A lone phenylalanine sits among leucines, threonines and acidic side chains on one face of a TusE/DsrC/DsvC family sulfur relay protein from Alphaproteobacteria. That face is the target here, and the binder is a 113-residue nanobody. Every structure and binding outcome below is inferred by computation, and none has been measured.

Target sequence: MTAVALKREEPTLLDDDGLITDFSFWTEELARELAREEGIGDLGETHWAVIRALRNEYERMAAISSMRNVCHQAGIDRRAINDLFGYCLVAWRVAGLPNPGEEAKSYLSGM

Starting nanobody: DVQLVESGGGLVQPGGSLRLSCAASESIFSNHIMAWYRQGPGEQRELVAVIYRTGSTTYADSVKGRFTISRDNAKNMVYLLMSNLRPEDTAVYYCNRGTSYPWGQGTQVTVSS

The two are predicted to dock like this:
Amino acid sequence: MTAVALKREEPTLLDDDGLITDFSFWTEELARELAREEGIGDLGETHWAVIRALRNEYERMAAISSMRNVCHQAGIDRRAINDLFGYCLVAWRVAGLPNPGEEAKSYLSGM
Amino acid sequence: DVQLVESGGGLVQPGGSLRLSCAASESIFSNHIMAWYRQGPGEQRELVAVIYRTGSTTYADSVKGRFTISRDNAKNMVYLLMSNLRPEDTAVYYCNRGTSYPWGQGTQVTVSS
Repeated sequence: MTAVALKREEPTLLDDDGLITDFSFWTEELARELAREEGIGDLGETHWAVIRALRNEYERMAAISSMRNVCHQAGIDRRAINDLFGYCLVAWRVAGLPNPGEEAKSYLSGM
Repeated sequence: DVQLVESGGGLVQPGGSLRLSCAASESIFSNHIMAWYRQGPGEQRELVAVIYRTGSTTYADSVKGRFTISRDNAKNMVYLLMSNLRPEDTAVYYCNRGTSYPWGQGTQVTVSS
């Protein structure tokens, strides 16, 4: 019983902060929708490369660790983040990474 | 607040079909991602189908090819056409926006031989 009940109670696609509630709910269509909301426009090959890198890095971490440096940990240049997304939290959201908590969000919005 | 009302559930045999409906009292659907979710016995609520503002759709792997989500923005309606139903599709089905919104009561679908 315990192993089956891992999902959050009554999850919607996005939480009240606009972040995905389950990593597996993400689709490229959702990414396009969120990018549009953030004012990024159409997602190009460079955006998709960043998105894939962030999703791969999230999966690699596997455990509860500090995710406030995920863009750096994924090897993504700060200038690229700024040019493509504005800052790391926007890239986090579009890449469909779940809500990392208030402290991590503060760090991600500062980058 | 706009209230979401699900309907169209029922008892069907395996292989049967049902069309679920989701109504809203106001025009909240045209500017939002809409989705169907379901909660089976002893399970967490899970995402089943999504329809985006562009009209694109995505589906959980377990229902691909069998379920179709659609919407009629003029009527403030969202639908889930379910075909070739299986016992594992038994659940309470809920519609909602992609972003959190007060849940309706849901509609029960029971697939039993």

Residues are numbered sequentially along each chain, without an antibody numbering scheme. At the start, the binder's CDR2 faces the target's Thr27, Glu29, Leu30 and Glu33, and Ile33 of CDR1 touches target Leu13 and Glu33. Gly98 of CDR3 forms backbone hydrogen bonds with target Leu13 and Leu14, while framework residues reach target Thr12, Leu13 and Phe25. Each trial mutates the incumbent, the best binder so far, and is compared with it.

Q: If we introduce Ser100→Pro, should we expect the binder to improve?

A: No, expect a large decline. Ser100 in CDR3 only grazes target Thr12, Leu14 and Asp16, yet with proline the binder cannot be placed reliably. Such light contacts do not explain the loss. The starting design remains the incumbent.

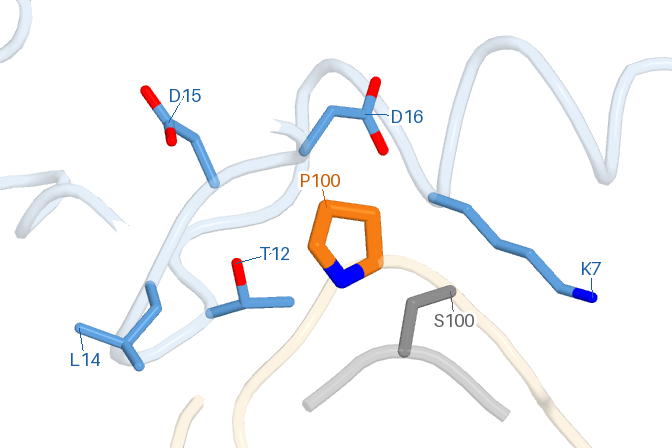
Ser100→Pro near target Thr12, Leu14 and Asp16, with the old side chain gray, the new one orange and target residues blue. These views use one predicted model apiece and draw its polar contacts as dashes; a bond that most other predictions lack is treated as absent in the text.

Q: How would you characterise the effect of Arg53→Thr on binding?

A: Favourable: binding is predicted to improve. Arg53 in CDR2 forms a salt bridge with target Glu33 but lies close to the like charge of target Arg36. Threonine rests against Glu33 and hydrogen-bonds to it through both backbone and side chain, probably keeping the polar grip while shedding the repulsion. Binder Tyr52, Thr58 and Thr99 also gain contact with target Glu33, Glu29 and Leu14, respectively. Thr53 is carried forward.

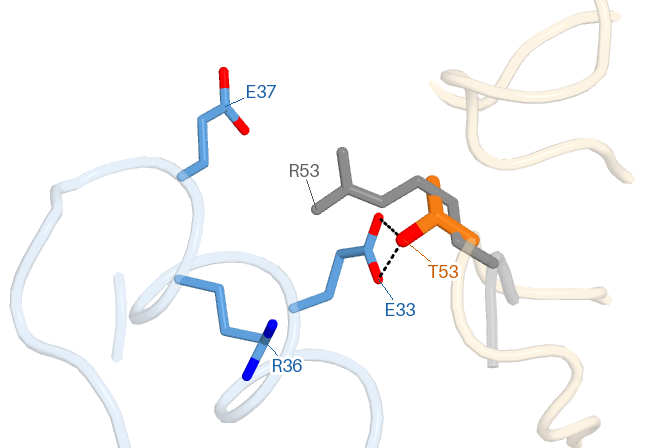
Arg53→Thr beside target Glu33, Arg36 and Glu37.

Q: Does Thr58→Asn leave binding intact?

A: No, it is predicted to impair binding severely. Thr58 in CDR2 lies against target Thr27 and Glu29, whereas the asparagine variant has no dependable binding position. Trading a branched, partly nonpolar side chain for an amide may spoil that fit. Thr58 stays.

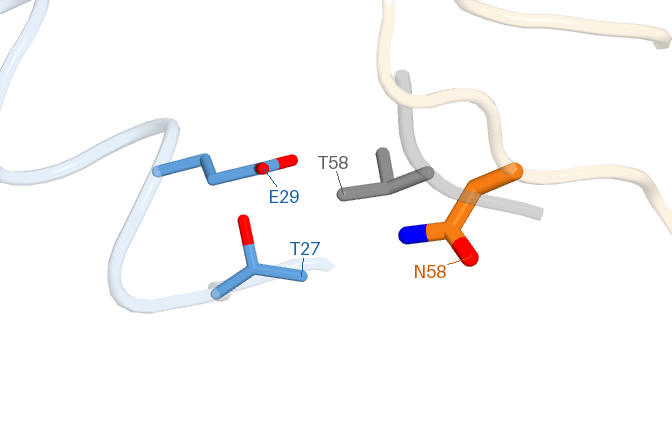
Thr58→Asn beside target Thr27 and Glu29.

Q: Following Ile33→Lys, how does the binder compare with the incumbent?

A: It is expected to bind far worse. The binder's Ile33 touches target Leu13 and Glu33, and with lysine no trustworthy complex emerges. Although a glutamate is nearby, a long charged side chain may sit poorly against the leucine. Ile33 is kept.

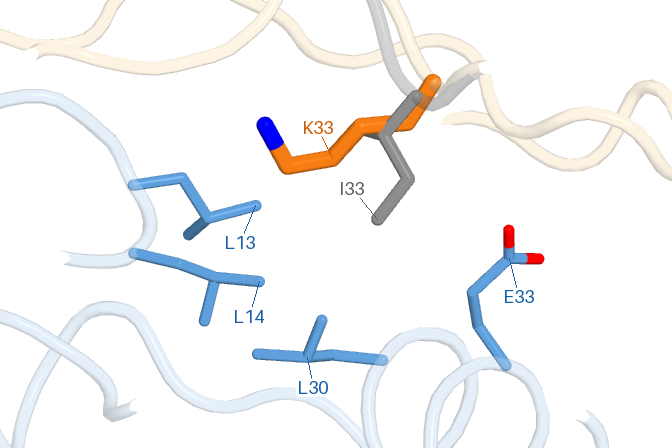
Ile33→Lys, overlaid on the earlier pose, with target Leu13, Leu14, Leu30 and Glu33.

Q: Should Tyr52→Leu, Thr53→Arg and Ser100→Lys together improve the binder?

A: No, expect a steep decline. In the incumbent, Tyr52 hydrogen-bonds to target Thr27 and touches Glu29, Leu30 and Glu33. Binder Thr53 holds target Glu33, and the backbone of Ser100 now bonds to target Thr12. The variant's placement is uncertain. Restoring arginine undoes an earlier gain, but this trial cannot divide the blame, and none of the three is kept.

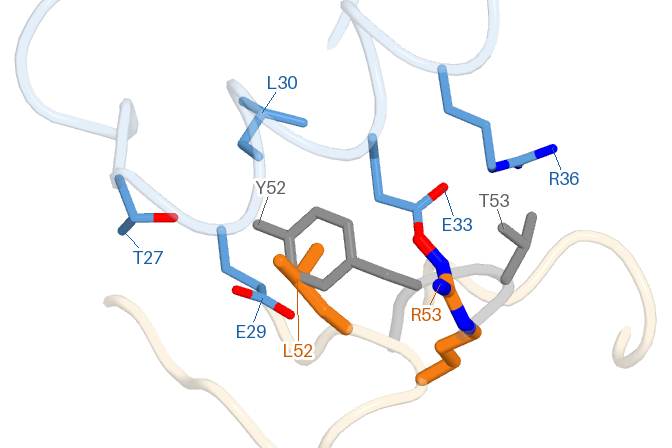
Tyr52→Leu and Thr53→Arg with target Thr27, Glu29, Leu30, Glu33 and Arg36.

Q: What is the effect of Tyr52→Leu alone?

A: Favourable: modelled binding improves. Leucine gives up the hydrogen bond to target Thr27 and the contact with Glu33 but still meets Glu29 and Leu30. Binder Leu47 gains target Leu13, and Val50 and Thr58 gain target Phe25. Binder Thr58 leaves target Glu29, and Ser100 loses its bond to target Thr12.

The smaller side chain may let the binder settle onto the hydrophobic patch. The previous loss therefore seems to need one or both of the other mutations. Leu52 joins the incumbent.

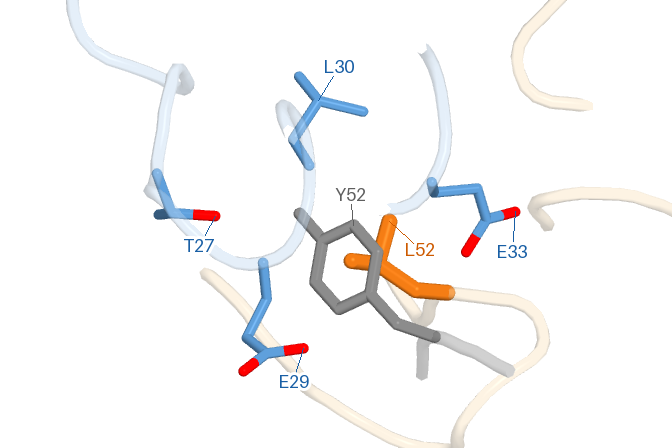
Tyr52→Leu with target Thr27, Glu29, Leu30 and Glu33.

Q: Do Ile33→Asn, Thr53→His and Ser100→Glu leave binding intact?

A: No, predicted binding is badly impaired. The mutations replace a nonpolar contact with target Leu13, alter the residue bonded to target Glu33, and put an acid near target Asp16. Any of these could explain why no convincing complex forms. The incumbent stands.

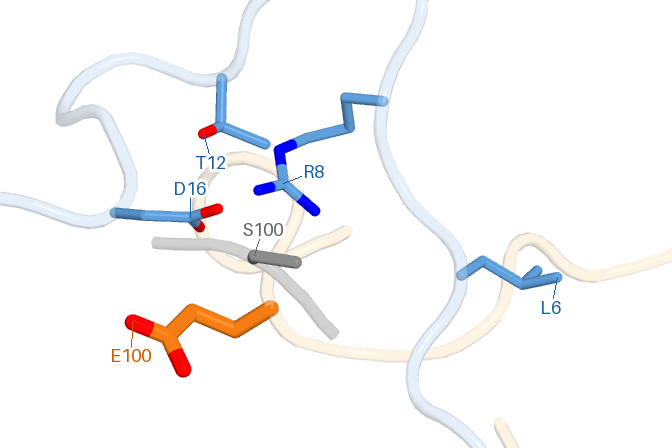
Ser100→Glu, overlaid on the earlier pose, with target Arg8, Thr12 and Asp16.

Q: After Thr54→Ile, Thr58→Phe and Gly98→Tyr, how does the binder compare?

A: It is predicted to bind far worse, with no settled orientation. In the incumbent, Thr54 of CDR2 skims target Glu29, Glu33 and Arg36, Thr58 meets target Phe25, and Gly98 pairs with the backbone of target Leu13 and Leu14. All three replacements add bulk, so crowding is plausible, though its source is not isolated. All are dropped.

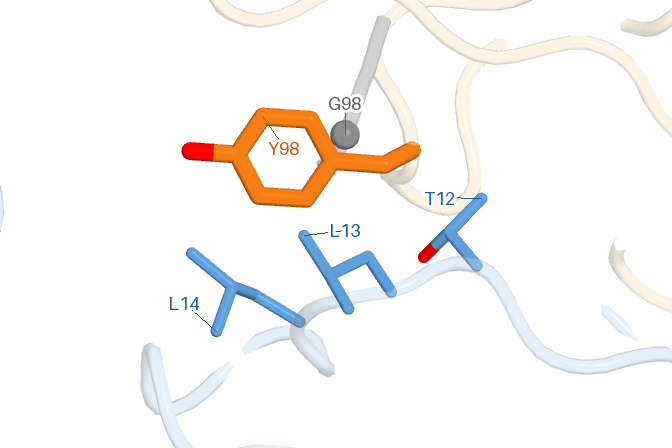
Gly98→Tyr, overlaid on the earlier pose, with target Thr12, Leu13 and Leu14.

Q: If we introduce Thr53→Tyr, should we expect improvement?

A: No, expect a large decline. Threonine hydrogen-bonds to target Glu33, whereas tyrosine makes no lasting contact with the target. Both carry a hydroxyl, but tyrosine probably holds it too far from the backbone to do the same job. Thr53 stays.

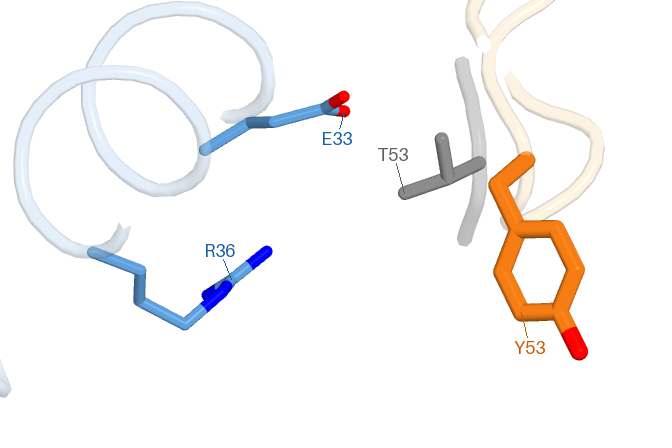
Thr53→Tyr near target Glu33 and Arg36.

Q: How would you characterise Ser100→Pro now that Leu52 and Thr53 are in place?

A: Strongly unfavourable: predicted binding suffers. Serine only brushes target Arg8, Thr12, Leu14 and Asp16, and the proline variant again lacks a reliable placement. Proline restricts the backbone, which may not suit CDR3 in this design, but the contacts offer no explanation. Ser100 is retained.

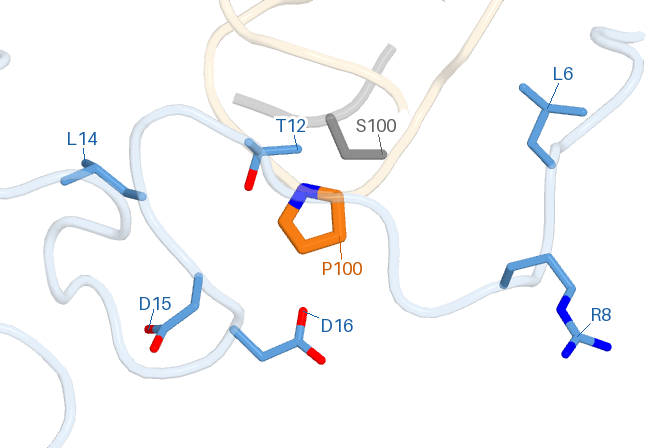
Ser100→Pro with target Arg8, Thr12, Leu14, Asp15 and Asp16.

Q: Does binding survive Leu52→His, Thr54→Arg and Ser100→Asp?

A: No, it is expected to suffer heavily, and the modelled complex is doubtful. Histidine brings polarity to the contact with target Leu30, arginine adds positive charge near target Arg36, and aspartate adds negative charge near target Asp16. Each is a possible cause, and none is carried forward.

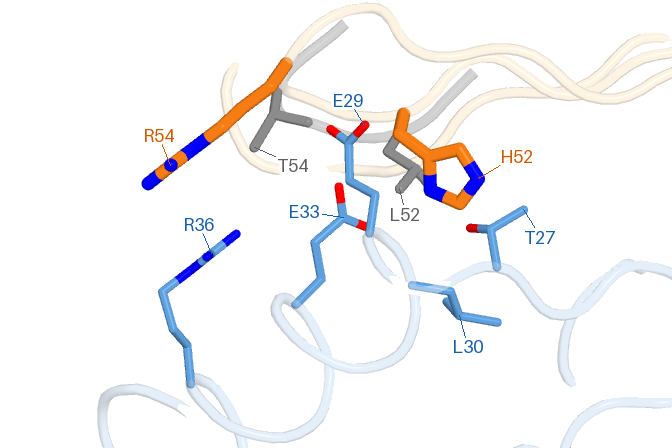
Leu52→His and Thr54→Arg with target Glu29, Leu30, Glu33 and Arg36.

Q: Following Val50→Arg, Thr58→Val and Ser100→Asp, how does the binder compare with the incumbent?

A: It is computed to bind far worse and finds no clear seat on the target. Val50 in CDR2 nestles against target Leu13 and Phe25, an unpromising place for a charge. Still, Thr58 beside target Phe25 and Ser100 change too, so arginine cannot be singled out. The incumbent holds.

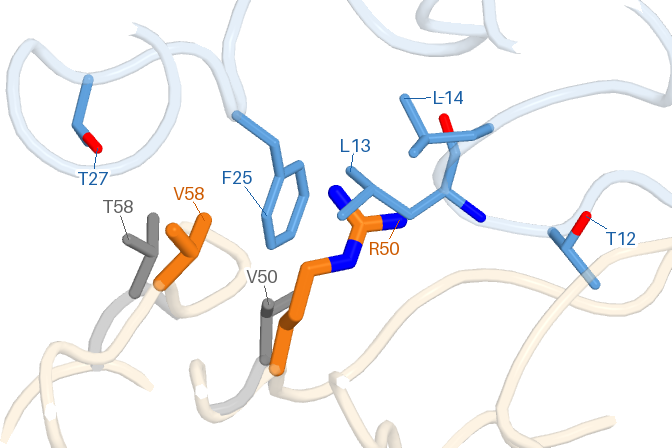
Val50→Arg and Thr58→Val, overlaid on the earlier pose, with target Leu13, Phe25 and Thr27.

Q: Should we expect Gly98→Phe to improve the binder?

A: No, expect a sharp decline. Glycine's backbone bonds to target Leu13 and Leu14, while the phenylalanine variant cannot be positioned with confidence. Where two backbones approach so closely, there is probably no room for an aromatic ring, which also fits the earlier trial containing tyrosine here. Gly98 stays.

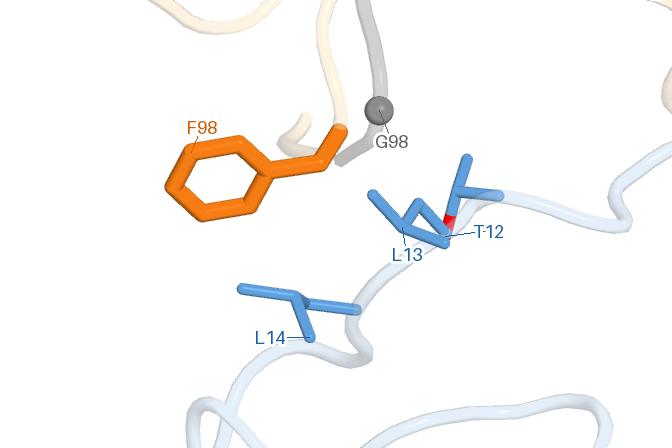
Gly98→Phe beside target Thr12, Leu13 and Leu14.

Q: What effect does Tyr59→Glu have on binding?

A: Neutral: predicted binding is about the same. Old and new side chains alike make only glancing contact with target Phe25, so this CDR2 position seems peripheral. The incumbent keeps Tyr59.

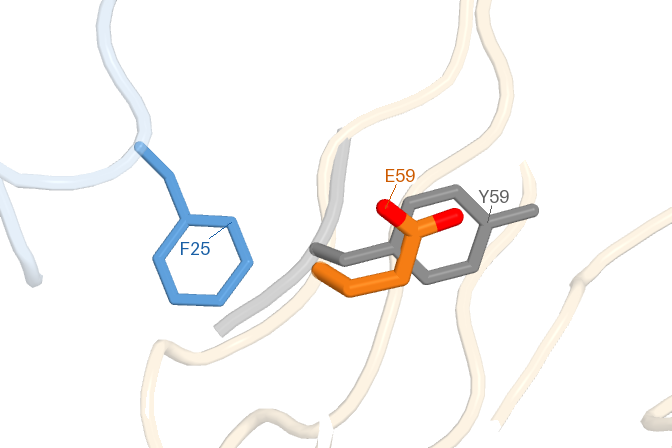
Tyr59→Glu near target Phe25.

Q: Does Ser100→Arg leave binding intact?

A: No, the prediction is a severe loss, with no credible docking position. Arginine might pair with target Asp16, but target Arg8 is also near the serine it replaces. Length or charge could be at fault, and serine's faint contacts do not settle which. The mutation is dropped.

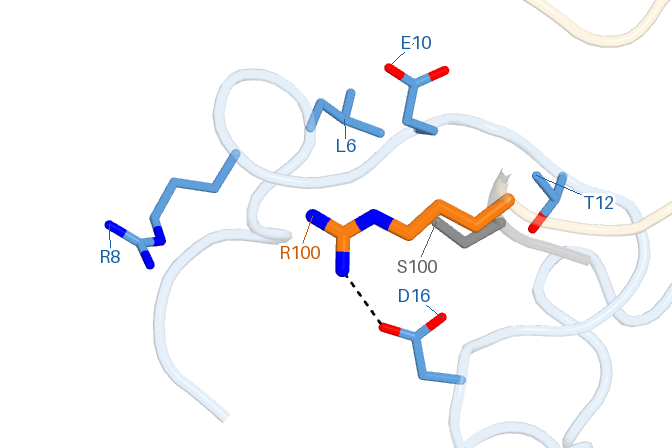
Ser100→Arg with target Arg8, Glu10, Thr12 and Asp16.

Q: With Val50→Ile, Leu52→Arg and Ser100→Pro, how does the binder compare?

A: It is expected to bind far worse, and its placement is unresolved. Isoleucine is a modest change beside target Leu13 and Phe25, while arginine puts a charge where leucine meets target Glu29 and Leu30. Proline has already fared poorly alone in this incumbent, so the trial says little about the other two. Nothing is kept.

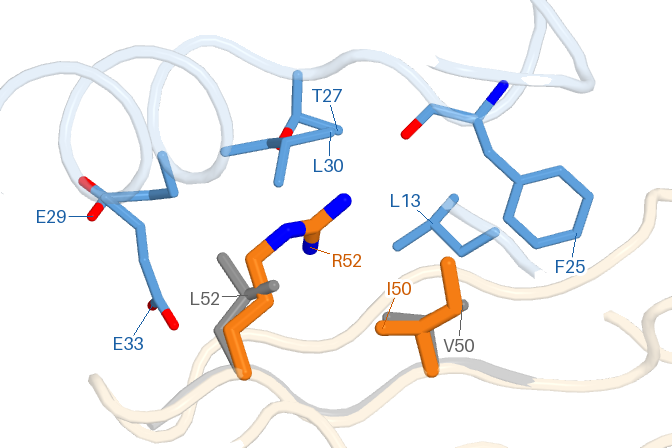
Leu52→Arg and Val50→Ile, overlaid on the earlier pose, with target Leu13, Phe25, Glu29 and Leu30.

Q: If we introduce Ile33→Leu, should the binder improve?

A: No, expect a large decline. Leucine still touches target Leu13 and replaces isoleucine's packing against target Glu33 with a backbone hydrogen bond. Binder Ser100 even gains a hydrogen bond to target Asp16. These contacts do not account for the loss, though isoleucine's particular branching may matter. Ile33 remains.

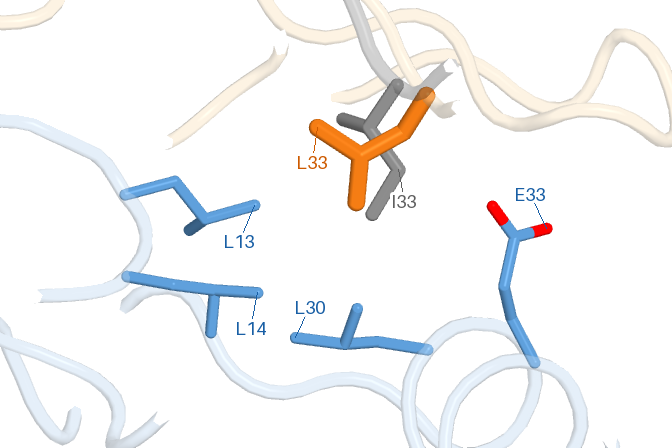
Ile33→Leu with target Leu13, Leu14, Leu30 and Glu33.

Q: How would you characterise Val50→Tyr, Gly98→Ala and Ser100→Pro together?

A: Favourable: binding is predicted to improve. Tyr50 keeps the contacts with target Leu13 and Phe25 and adds a hydrogen bond to the Phe25 backbone. Ala98 preserves the backbone bonds to target Leu13 and Leu14 and now presses against both, suggesting room for a methyl group. Pro100 lies against target Asp15 and Asp16. Binder Leu52 gains target Glu33, while binder Ile33 leaves target Leu13 and Thr58 leaves target Phe25.

No single mutation can take the credit. Since proline alone gives large predicted losses, its effect appears to depend on its companions. All three are carried forward.

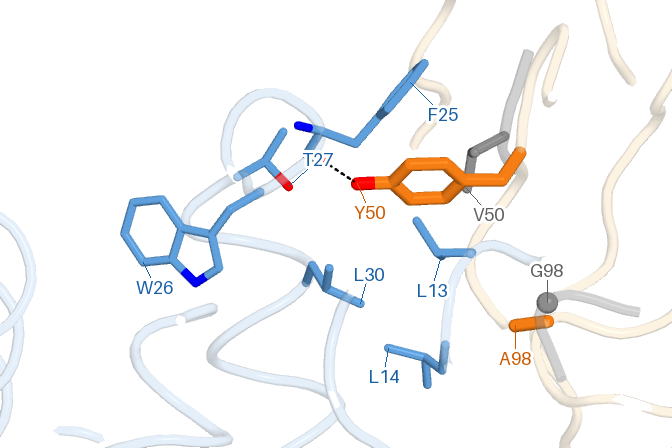
Val50→Tyr and Gly98→Ala with target Leu13, Leu14, Phe25 and Thr27.

This design is the best overall, with a confidently modelled interface and far better predicted binding than the start. It carries Val50→Tyr, Tyr52→Leu, Arg53→Thr, Gly98→Ala and Ser100→Pro.

Final nanobody: DVQLVESGGGLVQPGGSLRLSCAASESIFSNHIMAWYRQGPGEQRELVAYILTTGSTTYADSVKGRFTISRDNAKNMVYLLMSNLRPEDTAVYYCNRATPYPWGQGTQVTVSS

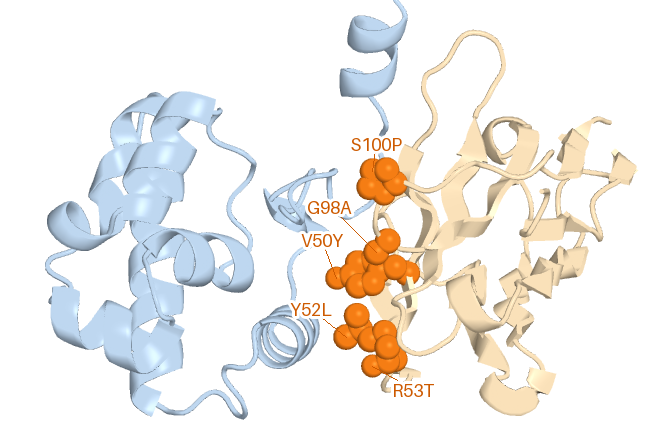
The whole final complex, with the target pale blue, the binder pale orange and side chains that differ from the start as orange spheres.

For this target, the predictions favour covering Leu13 and Phe25 with uncharged, largely hydrophobic side chains, here the binder's Leu47 and Tyr50. They favour a small residue at binder position 98, pairing with the backbone of target Leu13 and Leu14. Along the target's helix, they prefer leucine at binder position 52 against Glu29 and Leu30, and a short hydrogen-bonding threonine at 53, which reaches both Glu33 and Arg36 in the final model. The binder's Ile33 and Thr58 are best kept. Its framework Tyr37, Arg45 and Trp103 hold the target's loop from Glu10 to Leu13, though no trial tests them.

The predictions argue against an aromatic ring at binder position 98, arginine or tyrosine at 53, and even the seemingly mild leucine at 33. No variant with a charge at 33, 50, 52 or 100 fares well, although most carry other mutations too. Proline at 100 is favoured only in the company of Tyr50 and Ala98.